The target is an ABM domain-containing protein from Vibrio.

Target sequence, possibly one domain of the protein: METVIETVQFRLTAGTTEQDAIAAAKQSQTFVKNLPGFLYRSLSHEATDDVWTDIIYWRSMDDAKQAGKQIKQAIEFQPLLSMIDCESFELKHHNLKMCSELEK

Starting minibinder sequence: MSEEERERKRREQRREVEALRREIERMIQEGVESIPALQRLYRRMERLQGRIWEVMDGHEENPELWRVLLGLQNAMRLVELRIAAIRRARQ

Modelled complex:
Amino acid sequence: METVIETVQFRLTAGTTEQDAIAAAKQSQTFVKNLPGFLYRSLSHEATDDVWTDIIYWRSMDDAKQAGKQIKQAIEFQPLLSMIDCESFELKHHNLKMCSELEK
Amino acid sequence: MSEEERERKRREQRREVEALRREIERMIQEGVESIPALQRLYRRMERLQGRIWEVMDGHEENPELWRVLLGLQNAMRLVELRIAAIRRARQ
């Protein structure tokens, strides 16, 4: 069983603030934290291209795929999903090959 | 499954995606402005959302189907905001 990294990249819809996106992401985490195989999640913003990247680590590819099936209709996820500019949306899955701990 | 069968399934998926995108575009272009009409439109969008979920469940994960779903959800949010704006203006 190989750890999978799910990457979702997007821009926000017009009029959506960074604070709105962060609050919506925190709300979605109340659902994601309980999904089978969930390991870790981070949301980041790249200022030059104004691109957000949501990275989720899953215990397996099957867990990642099953999570996607539940996420698309989860009420806790709807605020965040509604803020994603649909034309900018990219989704990829990666097989983890190396990971280190963060150091102070 | 043969390579030809995989190609046929991909063509079918592309046709489904395009049909769904056209349906969403038609809904957006209706130009409705009353609360009752907006509420009826929202219910139609909810039914389409359910159909899109079923299509997604029937295929391997497809970023284009995600974009279709997200586009509909963007439109549904705009309908909700428009209803709220009309109600505020009537106070």

Every structure and binding outcome here is a computational prediction, and none comes from an assay.

Does swapping the binder's glutamate 80 to arginine retain, exceed or fall short of the starting design's binding? It is predicted to exceed it, and becomes the running best. Neither side chain at this helix 3 position steadily touches the target, so the effect may be indirect. In the binder's loop, Glu60 gains contact with target Gly68 and Lys69 and a salt bridge to Lys72. Binder Glu61 leaves target Leu91, His93 and the like-charged Glu6.

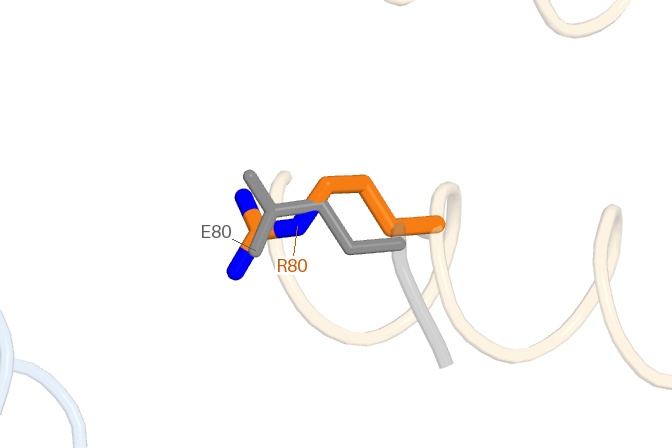
Glutamate 80 to arginine, old side chain gray and new orange, with no target residue (otherwise blue) near enough to draw. The close-ups each come from a single predicted structure, whose polar contacts are dashed; the text follows the consensus of the predictions, so the two can differ.

After methionine 56 to glutamate, tryptophan 66 to threonine and leucine 70 to glutamate, how well does this binder bind? Probably far less well, so the swaps are dropped. The variant cannot be placed reliably on the target. Met56, on helix 2, lay against target Lys72, while Trp66 and Leu70, on helix 3, covered a hydrophobic patch including target Leu81 and Phe89. Polar replacements likely suit that patch poorly, though no swap is isolated.

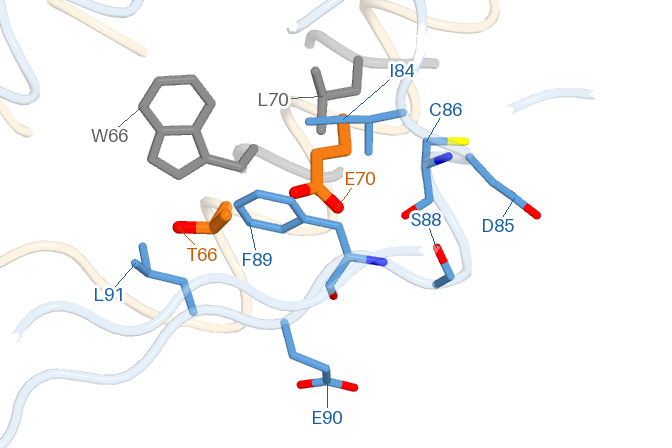
Tryptophan 66 to threonine and leucine 70 to glutamate, laid onto the earlier pose near target Ile84, Cys86 and Phe89.

What do tryptophan 53 to glutamine, glutamate 60 to tyrosine and arginine 67 to histidine do to the binder's affinity? They lower predicted affinity sharply, and the running best stands. No trustworthy complex emerges. Previously, Trp53 on helix 2 and Arg67 on helix 3 hydrogen bonded to the target's backbone, and Glu60 and Arg67 paired with target Lys72 and Glu90, respectively. Removing both charges may be costly, but the three effects cannot be separated.

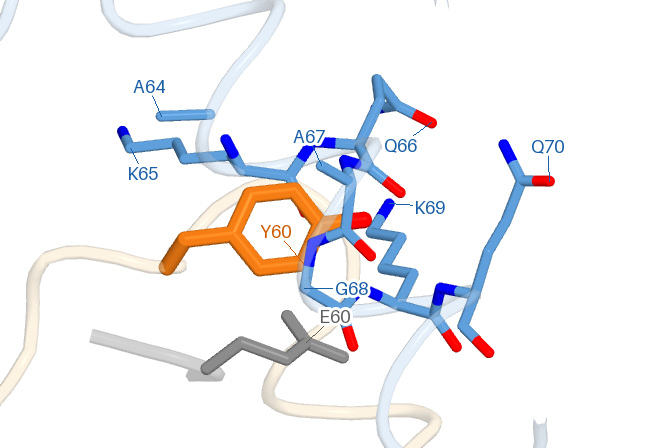
Glutamate 60 to tyrosine, laid onto the earlier pose near target Lys65, Gly68 and Lys69.

With methionine 56 to valine and tryptophan 66 to phenylalanine, does the binder match, exceed or fall short of the running best? Its predicted binding falls far short, and neither swap stays. Val56 still touches target Lys72. Phe66 keeps target Lys72 and Phe89 but loses Ile71 and Leu81. The smaller ring may underfill this hydrophobic site, although valine, a poor helix former, could share the blame.

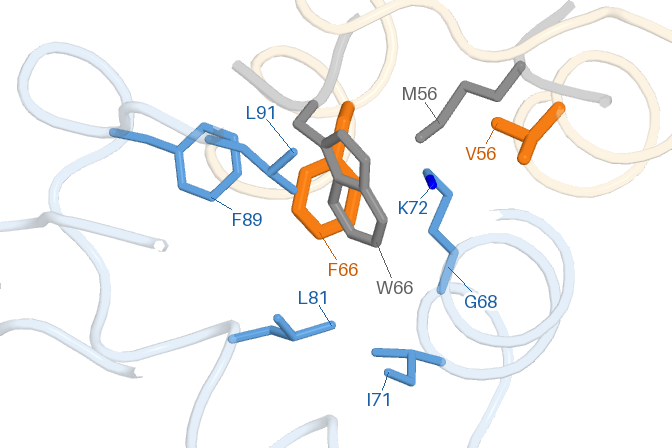
Tryptophan 66 to phenylalanine and methionine 56 to valine, with target Ile71, Lys72, Leu81 and Phe89.

After methionine 56 to glutamate, leucine 65 to methionine and isoleucine 83 to valine, how well does the binder bind? Probably better than before, making this the running best. Glu56 gives up target Lys72, and positions 65 and 83 on helix 3 have no lasting target contact before or after. Binder Glu60 moves its salt bridge from target Lys72 to Lys65, and binder Gln73 settles against target Leu81 and Ser82. These shifts may help, but no single swap earns the credit.

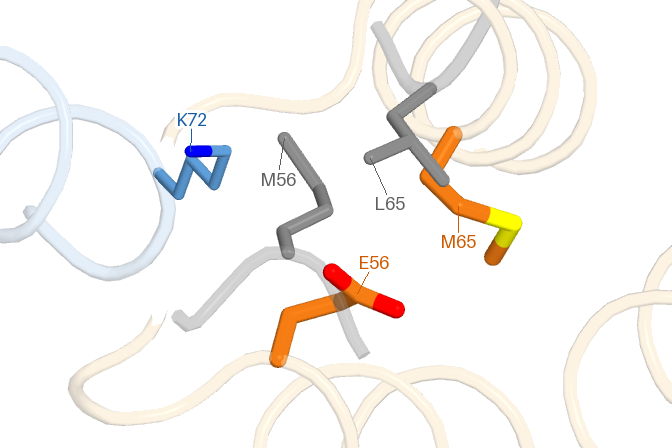
Methionine 56 to glutamate and leucine 65 to methionine, with target Lys72.

What does returning the binder's methionine 65 to leucine do to affinity? Nothing meaningful is predicted, so Met65 stays. Leu65 reaches target Lys72 and binder Trp66 adds target Ile71 and Leu91, while binder Trp53 loses its hydrogen bond and Glu60 its salt bridge. Either hydrophobic side chain seems acceptable, suggesting that position 65 did not drive the previous gain.

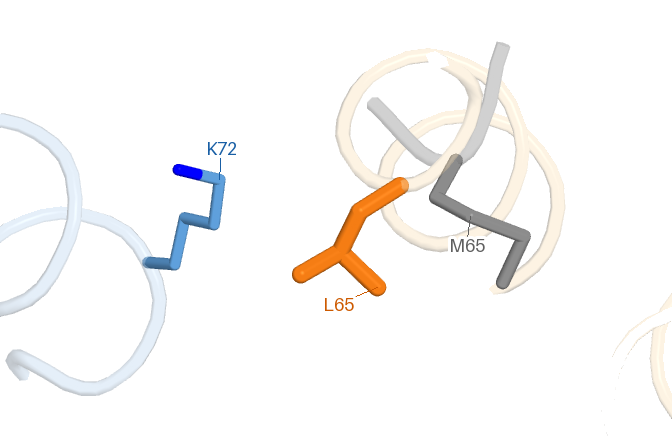
Methionine 65 to leucine, with target Lys72.

Does a binder with tryptophan 53 to leucine, proline 63 to threonine and glutamine 73 to alanine retain, exceed or fall short of the running best's binding? It is expected to retain it, and the swaps are not adopted. Leu53 cannot hydrogen bond through its side chain but rests against target Lys72 and Gln73. On helix 3, Thr63 only grazes target Phe89 and Leu91, while Ala73 keeps target Ser82 and loses Leu81. New contacts around the binder's loop may offset the losses.

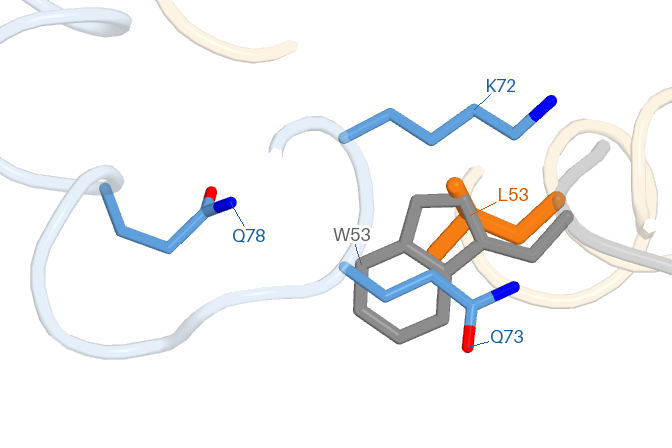
Tryptophan 53 to leucine, with target Lys72, Gln73 and Gln78.

After arginine 77 to isoleucine, how well does the binder bind? Probably far less well, so arginine remains. From helix 3, Arg77 hydrogen bonded to target Thr16, paired with Asp20 and lay against Ser82 and Met83. The variant has no dependable docked structure. A shorter, branched, uncharged side chain presumably lacks the reach and polarity for this surface, though which contact matters most is unclear.

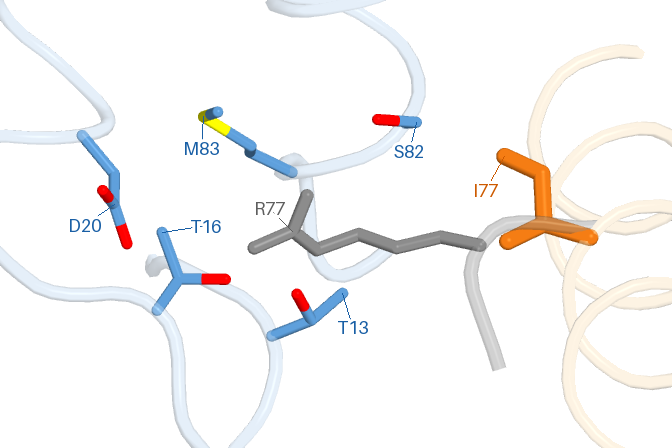
Arginine 77 to isoleucine, with target Thr16, Asp20, Ser82 and Met83.

What does tryptophan 53 to asparagine do to the binder's affinity? Predicted affinity holds steady, and the running best is unchanged. Asn53 still touches target Gln73 but lacks the hydrogen bond to the backbone of target Lys72. Since leucine was also tolerated here, neither that bond nor the large ring appears essential.

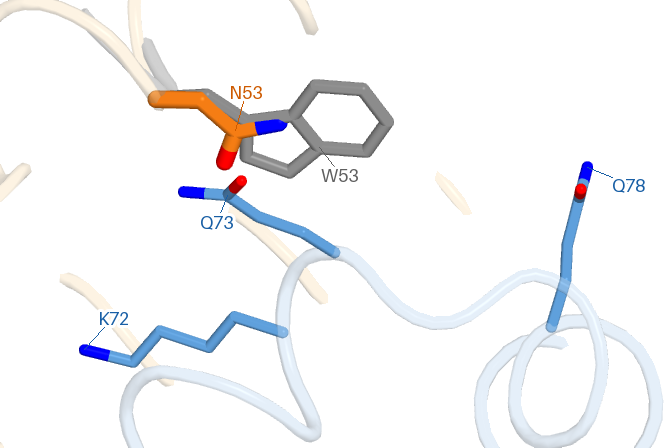
Tryptophan 53 to asparagine, with target Lys72, Gln73 and Gln78.

With glutamate 56 to methionine and histidine 59 to aspartate, does the binder match, exceed or fall short of the running best? Its computed binding is stronger, and both swaps carry forward. Met56 again lies against target Lys72. In the loop, His59 only brushed target Lys69, and Asp59 has no steady partner. Binder Glu60 returns from target Lys65 to Lys72, while binder Arg77 lets go of target Thr16 and Asp20. Restored packing and an acid near the target's lysines could each contribute.

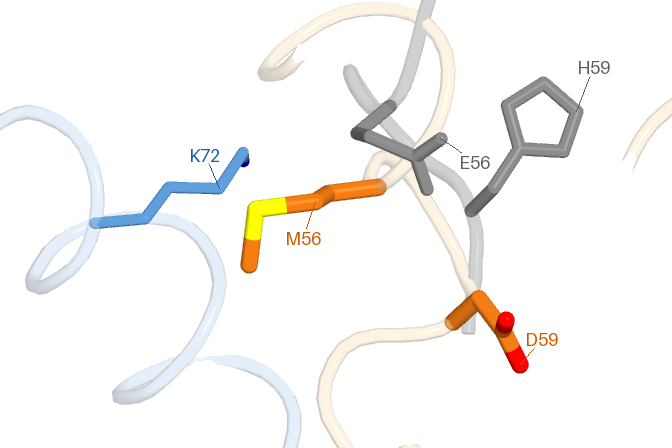
Glutamate 56 to methionine and histidine 59 to aspartate, with target Lys72.

After arginine 14 to alanine, aspartate 57 to glutamate and asparagine 74 to threonine, how well does the binder bind? Probably about as well as before, so the running best stands. On helix 1, Ala14 loses a marginal contact with target Glu87. In the loop, Glu57 keeps a salt bridge to target Lys72 but loses Lys69. On helix 3, Thr74 touches target Thr13 and Ser82 without asparagine's hydrogen bonds to the backbone of Ser82, Ile84 and Cys86. Those bonds seem dispensable in this combination.

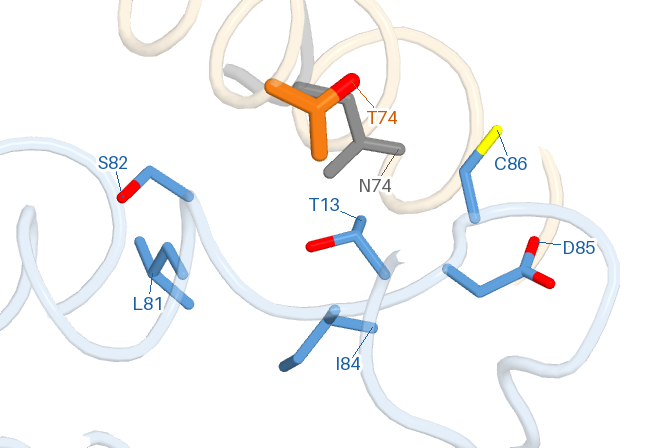
Asparagine 74 to threonine, with target Thr13, Ser82, Ile84 and Cys86.

What does arginine 67 to leucine do to the binder's affinity? It greatly lowers the modelled affinity and is discarded. Leucine still leans on target Phe89, but cannot make arginine's hydrogen bond to that residue's backbone or its salt bridge to target Glu90. Contacts in the binder's loop shift too. The likely lesson is that packing alone is insufficient at this edge of the hydrophobic patch.

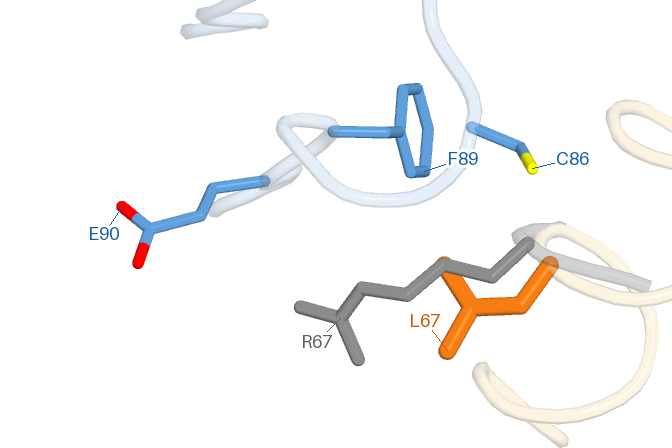
Arginine 67 to leucine, with target Cys86, Phe89 and Glu90.

Does swapping the binder's glutamate 60 to tyrosine retain, exceed or fall short of the running best's binding? It is predicted to fall short, so glutamate stays. Glu60 lay against target Gly68 and Lys69 and paired with Lys72, whereas Tyr60 touches only target Lys65. A neutral ring probably complements this lysine-rich helix less well than an acid does.

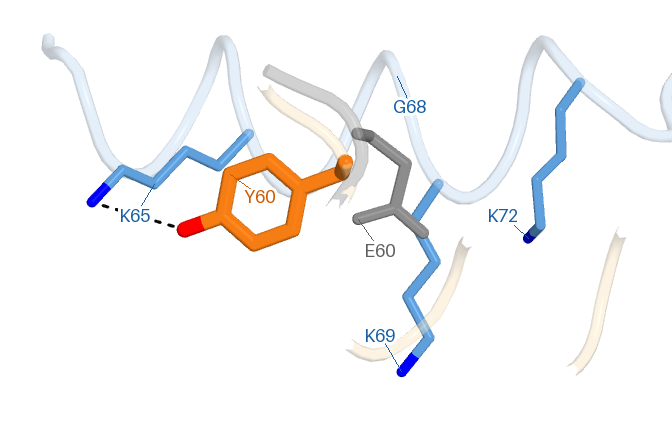
Glutamate 60 to tyrosine, with target Lys65, Gly68, Lys69 and Lys72.

After aspartate 57 to glutamate alone, how well does the binder bind? Probably about as well as before, and Asp57 is kept. Aspartate bridges to both target Lys69 and Lys72, while the longer glutamate pairs only with Lys72. Preserving the negative charge and one salt bridge appears sufficient.

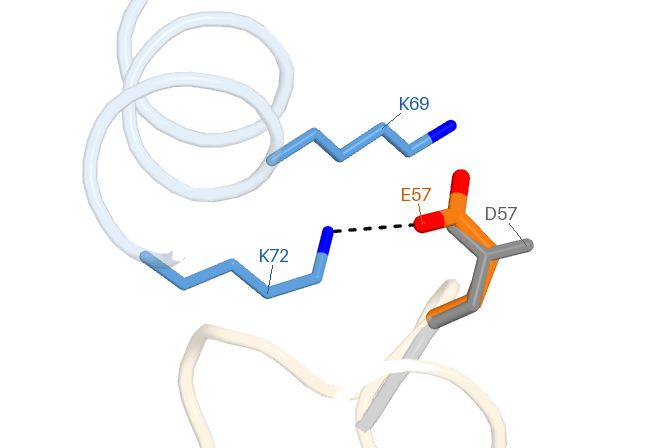
Aspartate 57 to glutamate, with target Lys69 and Lys72.

What do aspartate 57 to serine, leucine 70 to lysine and arginine 77 to valine do to the binder's affinity? They cut predicted affinity steeply, and none is kept. How the variant would dock is uncertain. It removes an acid from target Lys69 and Lys72, puts a charge where leucine met target Leu81, Ile84, Cys86 and Phe89, and shortens the side chain over target Ser82 and Met83. Any of these could hurt.

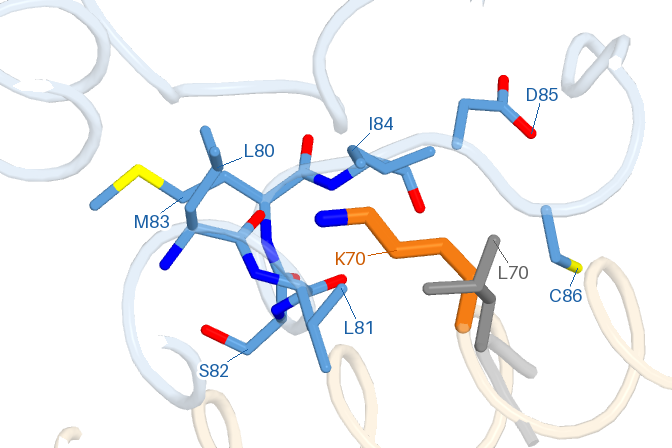
Leucine 70 to lysine, laid onto the earlier pose near target Leu81, Ile84 and Cys86.

With proline 63 to valine, does the binder match, exceed or fall short of the running best? It matches it in predicted binding, so proline stays. At the start of helix 3, Pro63 only skims target Phe89 and Leu91, whereas valine sits against both. The extra hydrophobic contact brings no clear benefit, and the contacts do not explain why.

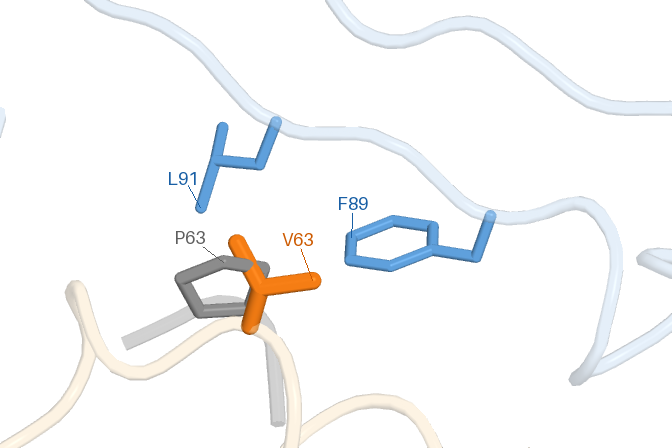
Proline 63 to valine, with target Phe89 and Leu91.

After aspartate 57 to glutamate and glutamate 61 to methionine, how well does the binder bind? Probably much as before, leaving the running best in place. Glu57 again pairs only with target Lys72. The new loop methionine still touches the target's Met61 and Lys65 and adds His93, but forfeits the salt bridge to Lys65. Added packing may balance the lost charge.

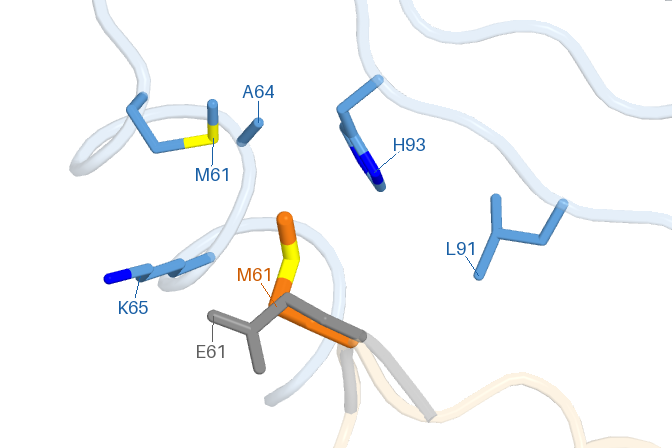
Glutamate 61 to methionine, with target Met61, Lys65 and His93.

What do glutamate 60 to tryptophan and arginine 67 to lysine do to the binder's affinity? They are predicted to lower it greatly, and both are dropped. Trp60 still covers target Gly68 and Lys69 but cannot form the salt bridge to Lys72. Lys67 touches target Phe89 yet, despite its charge, loses the backbone hydrogen bond and the bridge to target Glu90. Binder Trp53 and Met56 lose contacts as well. The missing polar interactions are a plausible cause, though neither swap is isolated.

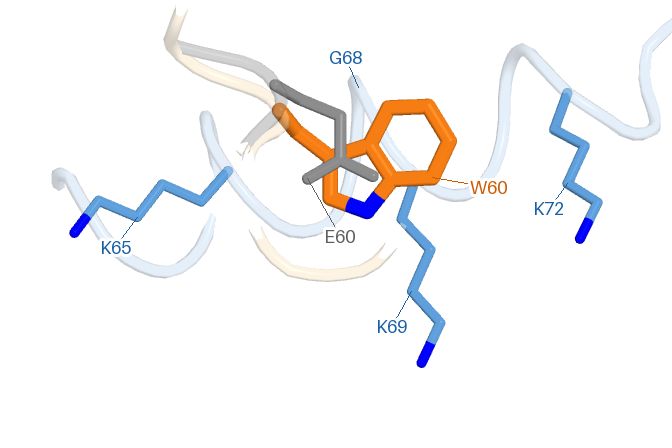
Glutamate 60 to tryptophan, with target Lys65, Gly68, Lys69 and Lys72.

The best design overall carries histidine 59 to aspartate, leucine 65 to methionine, glutamate 80 to arginine and isoleucine 83 to valine, and is predicted to bind far better than the start.

Its sequence: MSEEERERKRREQRREVEALRREIERMIQEGVESIPALQRLYRRMERLQGRIWEVMDGDEENPEMWRVLLGLQNAMRLVRLRVAAIRRARQ

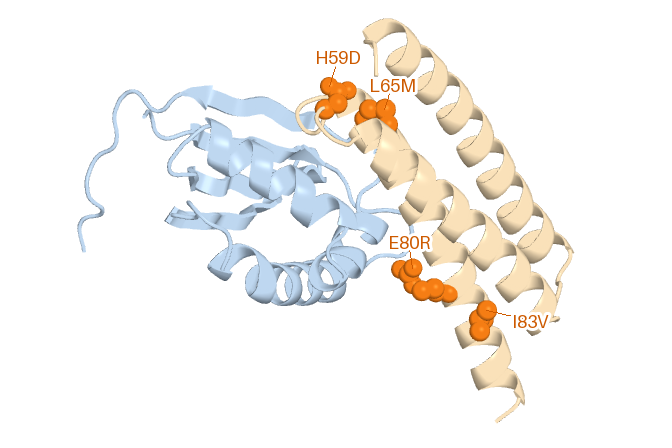
The final complex, target pale blue and binder pale orange, with side chains that differ from the start as orange spheres.

So what does this target want from a binder? On helix 3, the predictions favor large hydrophobic side chains, Trp66 and Leu70, over the target's patch around Leu81 and Phe89, although these positions changed only alongside others. Single swaps argue more directly for two binder arginines: Arg67, reaching target Glu90 and the Phe89 backbone, and Arg77, lying over target Ser82 and Met83. Arginine is also preferred to glutamate at binder position 80, where it hydrogen bonds to target Ser82 in the final complex.

Facing target Lys65, Lys69 and Lys72, the predictions favor an acidic binder loop, most clearly at Glu60, with either acid serving at 57. Binder Met56 lies against Lys72 in the best design, but is not indispensable. Binder positions 53, 61, 63, 65, 73 and 74 tolerate the replacements tried. The changes to avoid, on these predictions, are shrinking position 66, charging position 70, putting an aromatic ring at 60, and trading the arginine at 67 or 77 for a side chain that offers only packing.